How does a small protein hold on to a surface that is part greasy and part charged? This site, on the DnaA helix-turn-helix domain from Bosea lathyri, sets small nonpolar side chains among arginines and glutamates. Covering the first kind sheds water cheaply, while covering the second is costly unless a polar partner is supplied.

The target sequence: MGLQVNARLQHEIALMAARFRVEPEDIVGRSRLRMAGKARRAVWSRLVTRYPGGAFGIAALAQMFDRTPEAIRRGIEHHRSKRKYWKRPKTRKGKPS

Our starting minibinder, 86 residues long: MSEEEYEEYYRALGFDSEEELDEFLRENGFEGGEILEEYKREHEEKLRRLEASGDDSPRNRRRISNTQKVINILQNLIRILRYRAQ

Predicted starting complex, target first:
């Protein structure tokens, strides 16, 4: 695993840790906290989508996260199915700040 | 900070547009910044403990690096909120 790929992995973990208000260790490990699971699946989905070309393919993610490839694939599918049901909330334009 | 620097800043955080950044901040309740400041302080304290442990193992080096990256992300988000509040 090259230094650039590892840096991108750590960046996405840090971003999703901030987004879901969990610790990076909860994302990297096997925490069963609901928000940690959501964050982890989001990390997997973002990496596969944003970095095509195999550096973050299913097999690579499985090795990085100590999971089976099937678990990674199911997690990504689970994350994407939740986004299919997302609707834009009814909001007026906010004031710029 | 200029608008060009601001755009470079949020793109470095992994947001492809200001709209994506706005949605992220709103969805997570980060508009006030207090949660980010608190989370950053918690990670700074954790970093001090990891560095003071005397543990030079590869695992502990990764923990230190990961904690530093979260702190940097949080500081960058705080800077964005301060810029937008002006």
């Amino acid at each position: 695993m090259g230094l650039q790929v590892n840096a991108r992995l750590q960046h996405e973990i840090a971003l999703m840790a901030a987004r879901f208000r969990v610790e990076p260790e909860d994302i990297v490990g096997r925490s069963r906290l609901r928000m940690a699971g959501k964050a982890r699946r989001a990390v997997w989905s973002r990496l596969v989508t944003r970095y095509p070309g195999g550096a973050f393919g299913i097999a690579a993610l499985a090795q990085m996260f100590d999971r089976t490839p099937e678990a990674i694939r199911r997690g990504i599918e689970h994350h994407r199915s939740k986004r299919k049901y997302w609707k834009r909330p009814k909001t007026r334009k906010g004031k710029p700040s | 900070m200029s608008e060009e620097e601001y755009e470079e800043y949020y793109r470095a955080l992994g947001f492809d547009s200001e709209e994506e950044l706005d949605e992220f901040l709103r969805e997570n309740g980060f508009e006030g910044g207090e949660i980010l400041e608190e989370y950053k302080r918690e990670h700074e304290e954790k970093l001090r403990r990891l560095e003071a442990s005397g543990d030079d193992s590869p695992r502990n080096r990764r923990r230190i690096s990961n904690t530093q990256k979260v702190i940097n992300i949080l500081q960058n988000l705080i800077r964005i909120l301060r810029y937008r509040a002006q």

All the structures and binding effects here are computed, not measured, and may be mistaken. Mutations are always in the binder, and each variant is built on the running best and compared with it.

We begin with N66L, and the modelled interaction gets much stronger. In the binder's fourth helix, asparagine only grazed target Q10. Leucine lies against target Q10, I13 and P24, and the pose shifts. Filling this partly nonpolar patch plausibly outweighs the contacts lost with target R19. This becomes the running best.

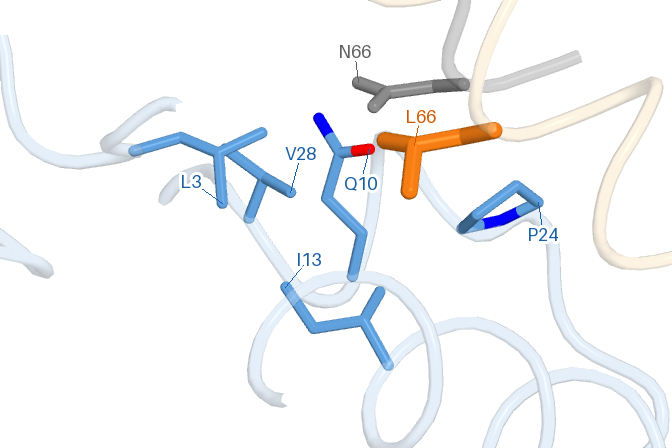
N66L near target Q10, I13 and P24, with the old side chain gray, the new one orange and target residues blue. In every panel, a dashed line is a polar contact in that particular model; the discussion ignores those that don't recur across predictions.

With Y39L, R62K and L66P, predicted affinity falls. Binder L39 adds target A18 to its contact with R21, and K62 makes no steady contact. Proline at 66 keeps only target P24 and tends to disrupt helices, making it a likely contributor.

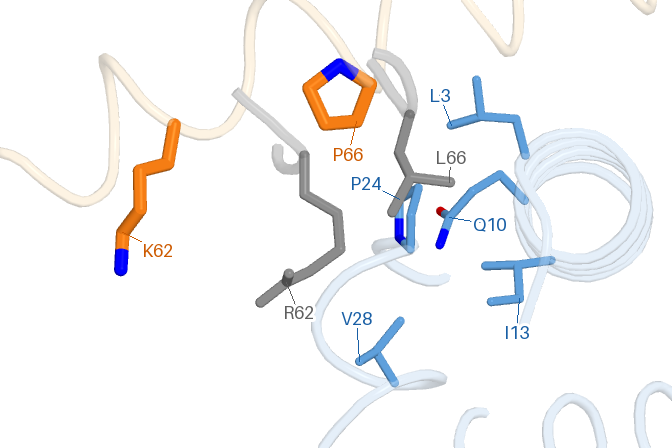
L66P and R62K, with target Q10, I13, P24 and V28.

R62F with L74I is predicted to destabilize the complex greatly. In the fourth helix, the phenylalanine reaches target L3, Q4, Q10 and V28, where arginine only brushed V28, while position 74 loses a faint touch on target A18. These contacts don't explain the drop.

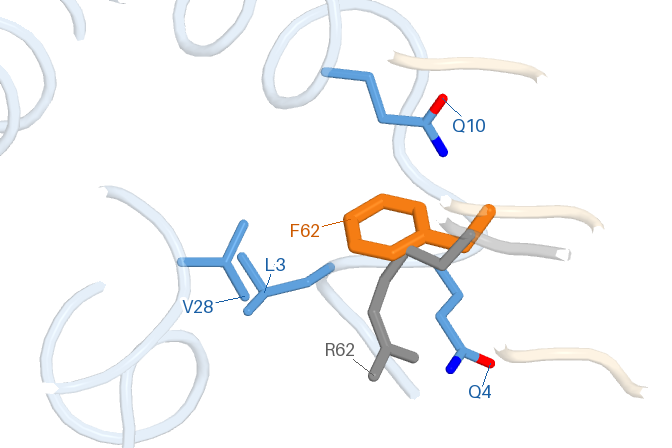
R62F, with target L3, Q4, Q10 and V28.

Next come D16S, R63Y and I73V, and the modelled interaction gets much weaker. Binder D16, in a loop, gives up its salt bridge to target R50, and binder R63 its bridge to target E25. Valine still meets target H11, A14 and L15, but with less bulk. Any of these could contribute.

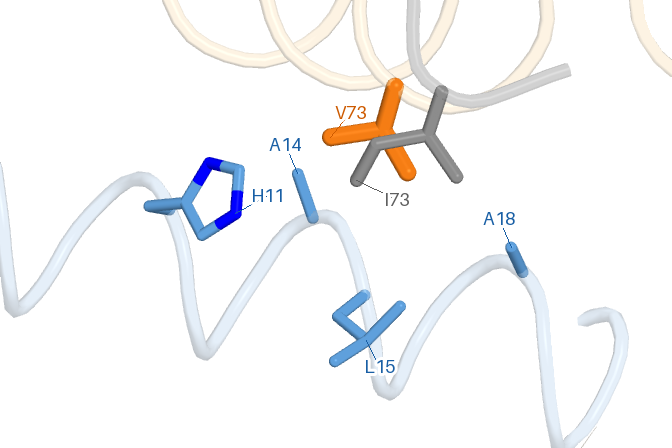
I73V, with target H11, A14, L15 and A18.

For F15I, Y39E and L66I, predicted affinity falls. The binder's loop residue 15 loses target L15, and E39 exchanges ring contact with target R21 for a salt bridge. Isoleucine at 66 keeps leucine's partners, though its branched shape generally suits helices less well.

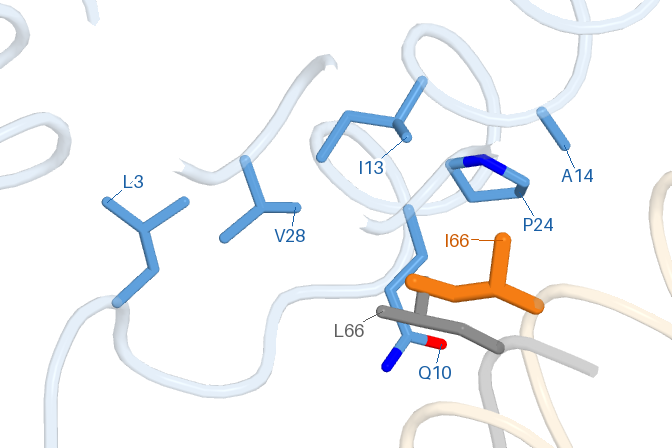
L66I, with target Q10, I13 and P24.

Y39D, K46Q and K69W leave predicted affinity about level. Binder D39 pairs with target R21 and R88, and W69 spreads over target A7, Q10 and H11. Binder position 46, though, surrenders its salt bridges to target E23 and E25. Gains and losses may cancel, and the running best stays.

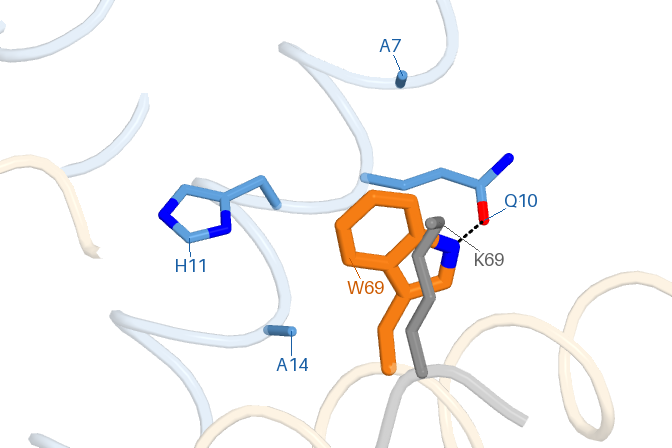
K69W, with target A7, Q10, H11 and A14.

After E19Q and E23D, predicted affinity falls steeply. Both lie in the binder's second helix, where 19 had no steady partner and 23 only skimmed target W86. Binder L66 also loses target I13, but the contacts hardly account for so large an effect.

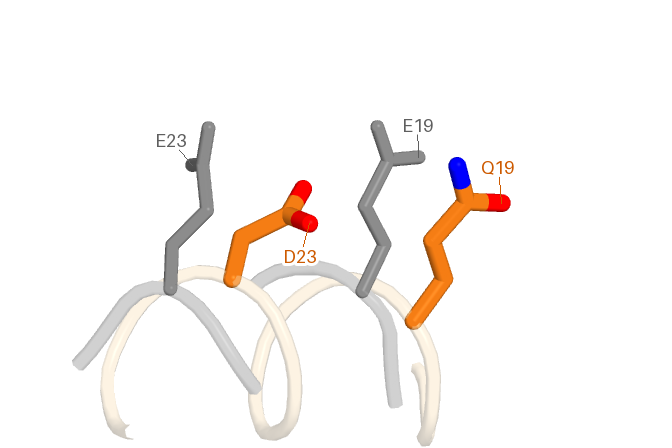
E23D and E19Q, with the old binder laid onto the new pose and no target residue close enough to draw.

K46R with S65N is predicted to stabilize the complex. From the binder's third helix, arginine retains the salt bridges to target E23 and E25 and also rests against that E23. Binder N65 preserves serine's hydrogen bond to target Q10. Arginine's broad charged group may suit the paired acids, and we carry both mutations forward.

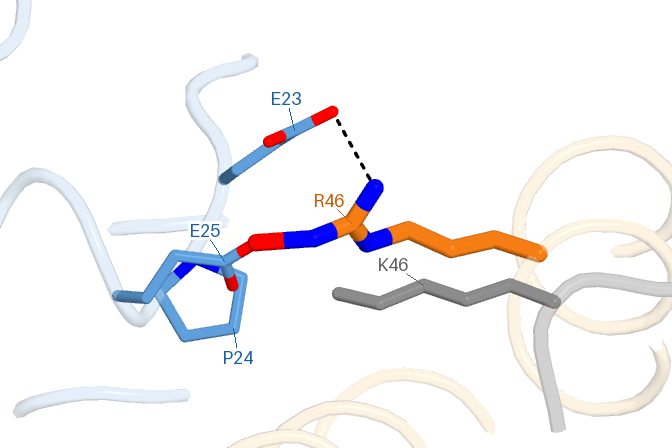
K46R, with target E23, P24 and E25.

Now take L66T and I73L: the modelled interaction gets much weaker. The old residues covered target Q10, I13 and P24, and target H11, A14 and L15, respectively. The variant has no reliable placement on the target, so we cannot say what replaces those contacts.

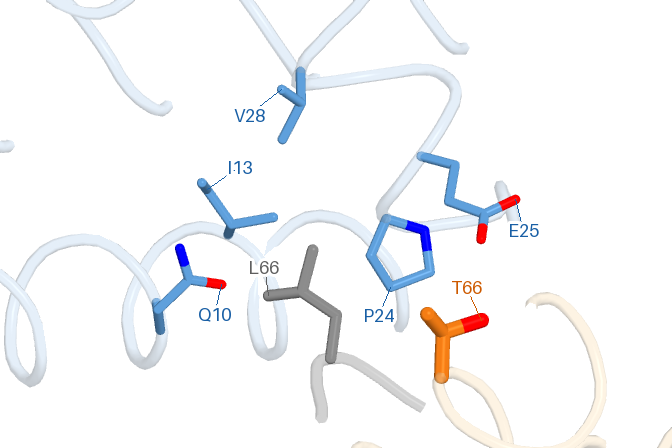
L66T, with target Q10, I13 and P24.

D16T and E23Y bring a large fall in predicted affinity. Threonine drops the salt bridge to target R50, and binder residue 23 moves from target K87 to W86. Binder F24 also loses target L15 and A18, so the damage may extend beyond the mutated positions.

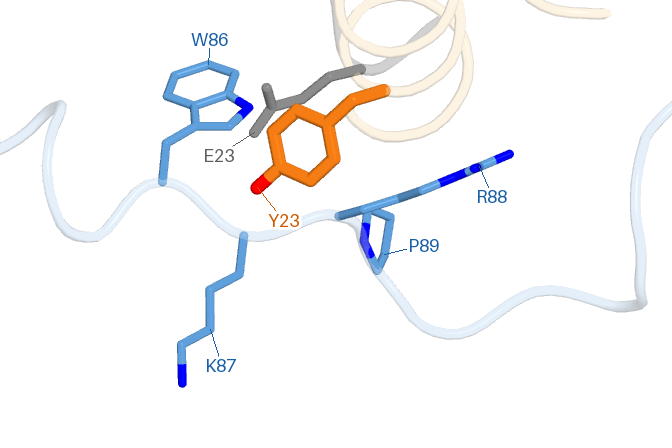
E23Y, with the old binder laid onto the new pose, and target W86, K87, R88 and P89.

E23A, F24A and F30T are predicted to destabilize the complex severely. Binder E23 touched target K87, and F30 was marginal, but binder F24 covered target L15, A18 and R19. Removing that ring is a plausible cause, although the new pose is too uncertain to interpret.

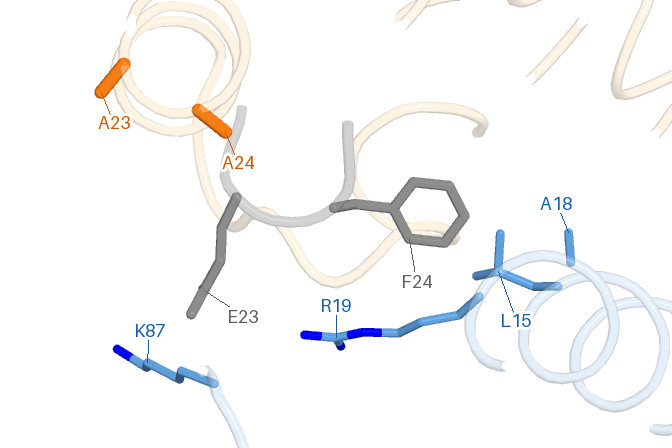
F24A and E23A, with the variant laid onto the earlier design's pose, and target L15, A18, R19 and K87.

With H43K and K69R, predicted affinity rises. In the binder's third helix, histidine had no steady partner, whereas lysine forms a salt bridge to target E23. Binder R69 adds a hydrogen bond to its contact with target Q10. Either could help, and both join the running best.

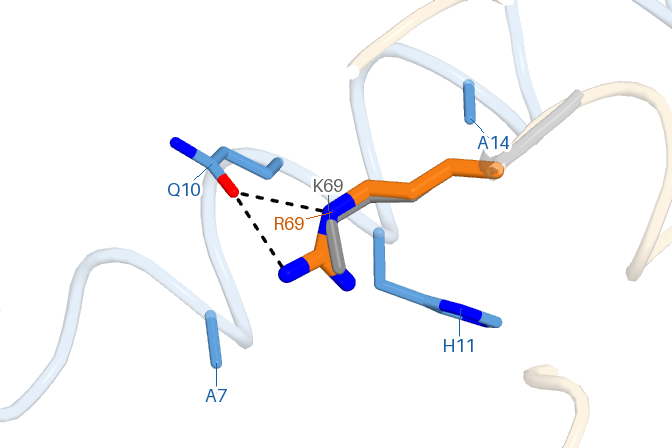
K69R, with target A7, Q10, H11 and A14.

D16Y and V70L make no clear difference to the modelled interaction. Tyrosine leans on target R50 in place of the salt bridge, so that charge pair appears dispensable here. Binder L70 trades target A14 for A18 while keeping P24. Neither mutation is retained.

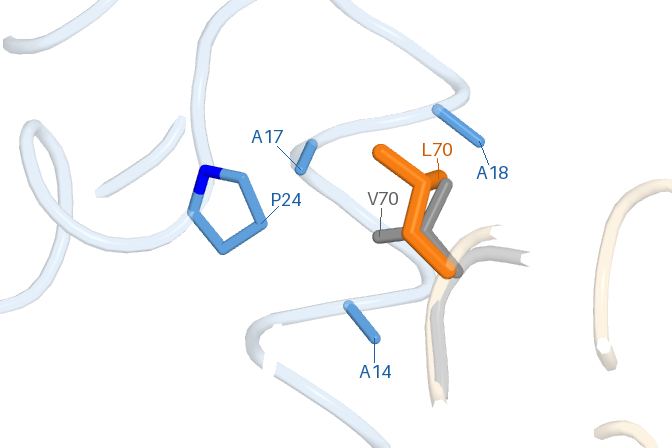
V70L, with target A14, A17, A18 and P24.

Combine N28D, L66Q and L74A, and the modelled interaction gets stronger. As the pose shifts, binder loop residue 28 leaves target R19 and R21 to form salt bridges with R34 and K38 and touch W86. Binder Q66 loses target I13 but keeps P24 and hydrogen-bonds to Q10, including its backbone. Binder A74, like leucine, only grazes target A18. The new polar pairings may explain the gain, and all three mutations go into the running best.

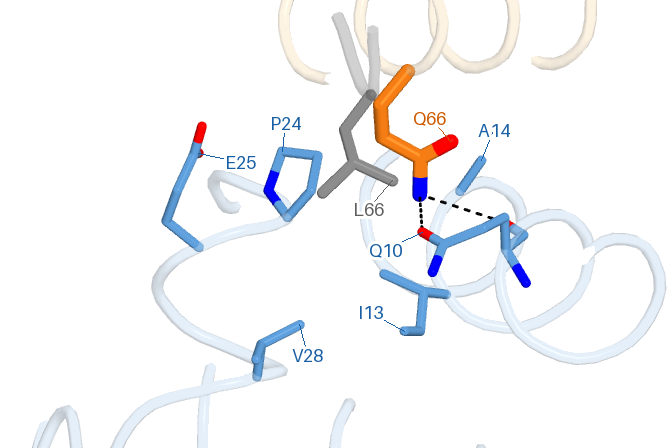
L66Q, with target Q10, I13, A14 and P24.

G14E, F15W and E18S make the modelled interaction far weaker. Binder E14 gains salt bridges to target R8 and R50, but W15 only skims target L15 and R46, where phenylalanine sat snugly. Binder S18 loses a faint contact with target R92. With binder F24 also leaving target L15 and M16, the bulkier loop may be spoiling the fit.

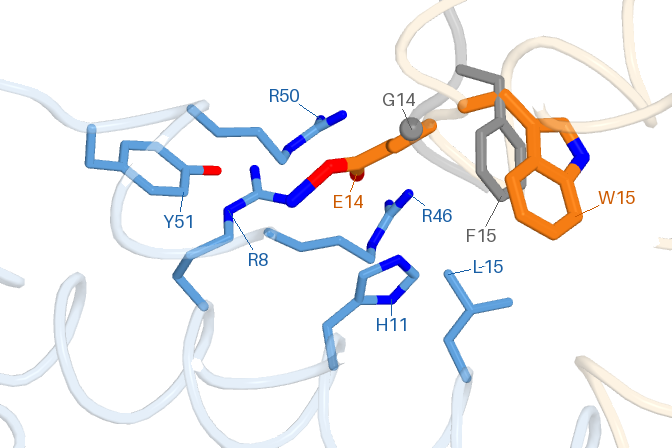
G14E and F15W, with target R8, L15, R46 and R50.

Predicted affinity falls with D22Y, R69K and R84A. Binder Y22 finds new contacts with target W86 and R88, and position 84 has no steady partner either way. Lysine at 69 loses target Q10, and binder Q66 loses its hydrogen bond to that residue's backbone, which may outweigh the tyrosine's gain.

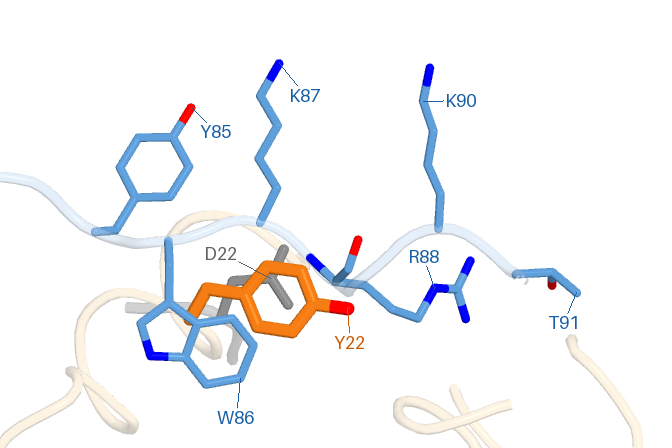
D22Y, with target W86, K87 and R88.

R26Q with I73R is predicted to destabilize the complex. Binder residue 26 still touches target W86. Binder R73 keeps target A14 and L15 and adds a hydrogen bond to H11, but placing a charge against those nonpolar residues is probably costly.

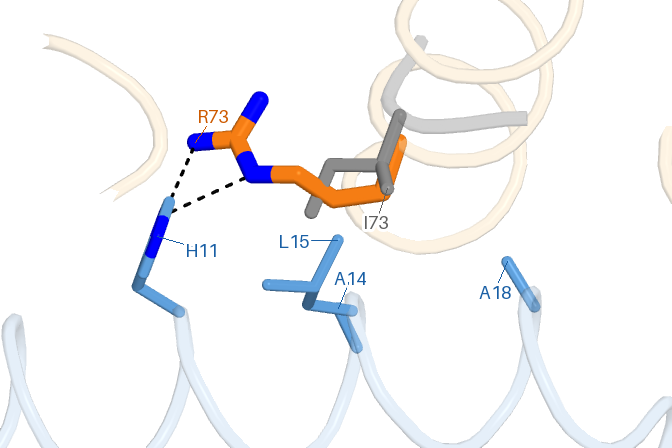
I73R, with target H11, A14, L15 and A18.

With K43A and R69E, the modelled interaction gets weaker. Alanine removes the salt bridge to target E23, and glutamate leaves target Q10 for H11 and A14. This again suggests value in the basic pair at binder positions 43 and 69, without separating their roles.

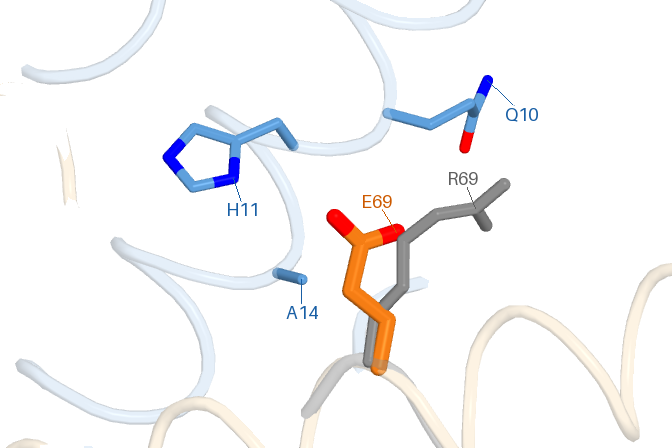
R69E, with target Q10, H11 and A14.

The overall best is therefore the variant that introduced N28D, L66Q and L74A, which also carries H43K, K46R, S65N and K69R. Its modelled pose is confident, and its predicted affinity is far above the starting design's.

Its sequence: MSEEEYEEYYRALGFDSEEELDEFLREDGFEGGEILEEYKREKEERLRRLEASGDDSPRNRRRINQTQRVINIAQNLIRILRYRAQ

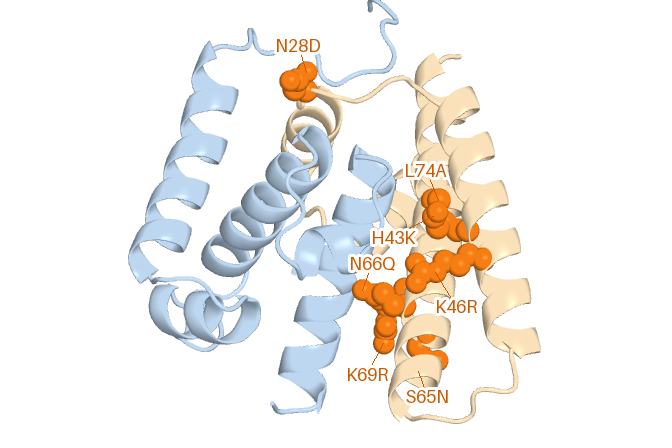
The whole final complex, with the target pale blue, the binder pale orange and side chains that differ from the start as orange spheres.

So what does this target want? The predictions favor a nonpolar center, with binder F15 and F24 against target L15, and binder V70 and I73 over target A14. Binder position 66 does well with a side chain that reaches both target Q10 and P24, either leucine or a hydrogen-bonding glutamine. Around this center they favor matched charges: binder K43 and R46 facing the target's E23 and E25 patch, and binder D28 facing target R34 and K38. Binder R69 suits target Q10, and binder Y39 covers target A18 and R21.

The predictions argue against replacing binder F15, F24 or I73, enlarging the loop at 14 and 15, or putting proline or a beta-branched residue at 66. Every variant altering binder E23 also fares badly, for unclear reasons. Only N66L is tested alone, so the other preferences are inferences from combinations, and extra contacts by themselves do not guarantee a stronger modelled interaction.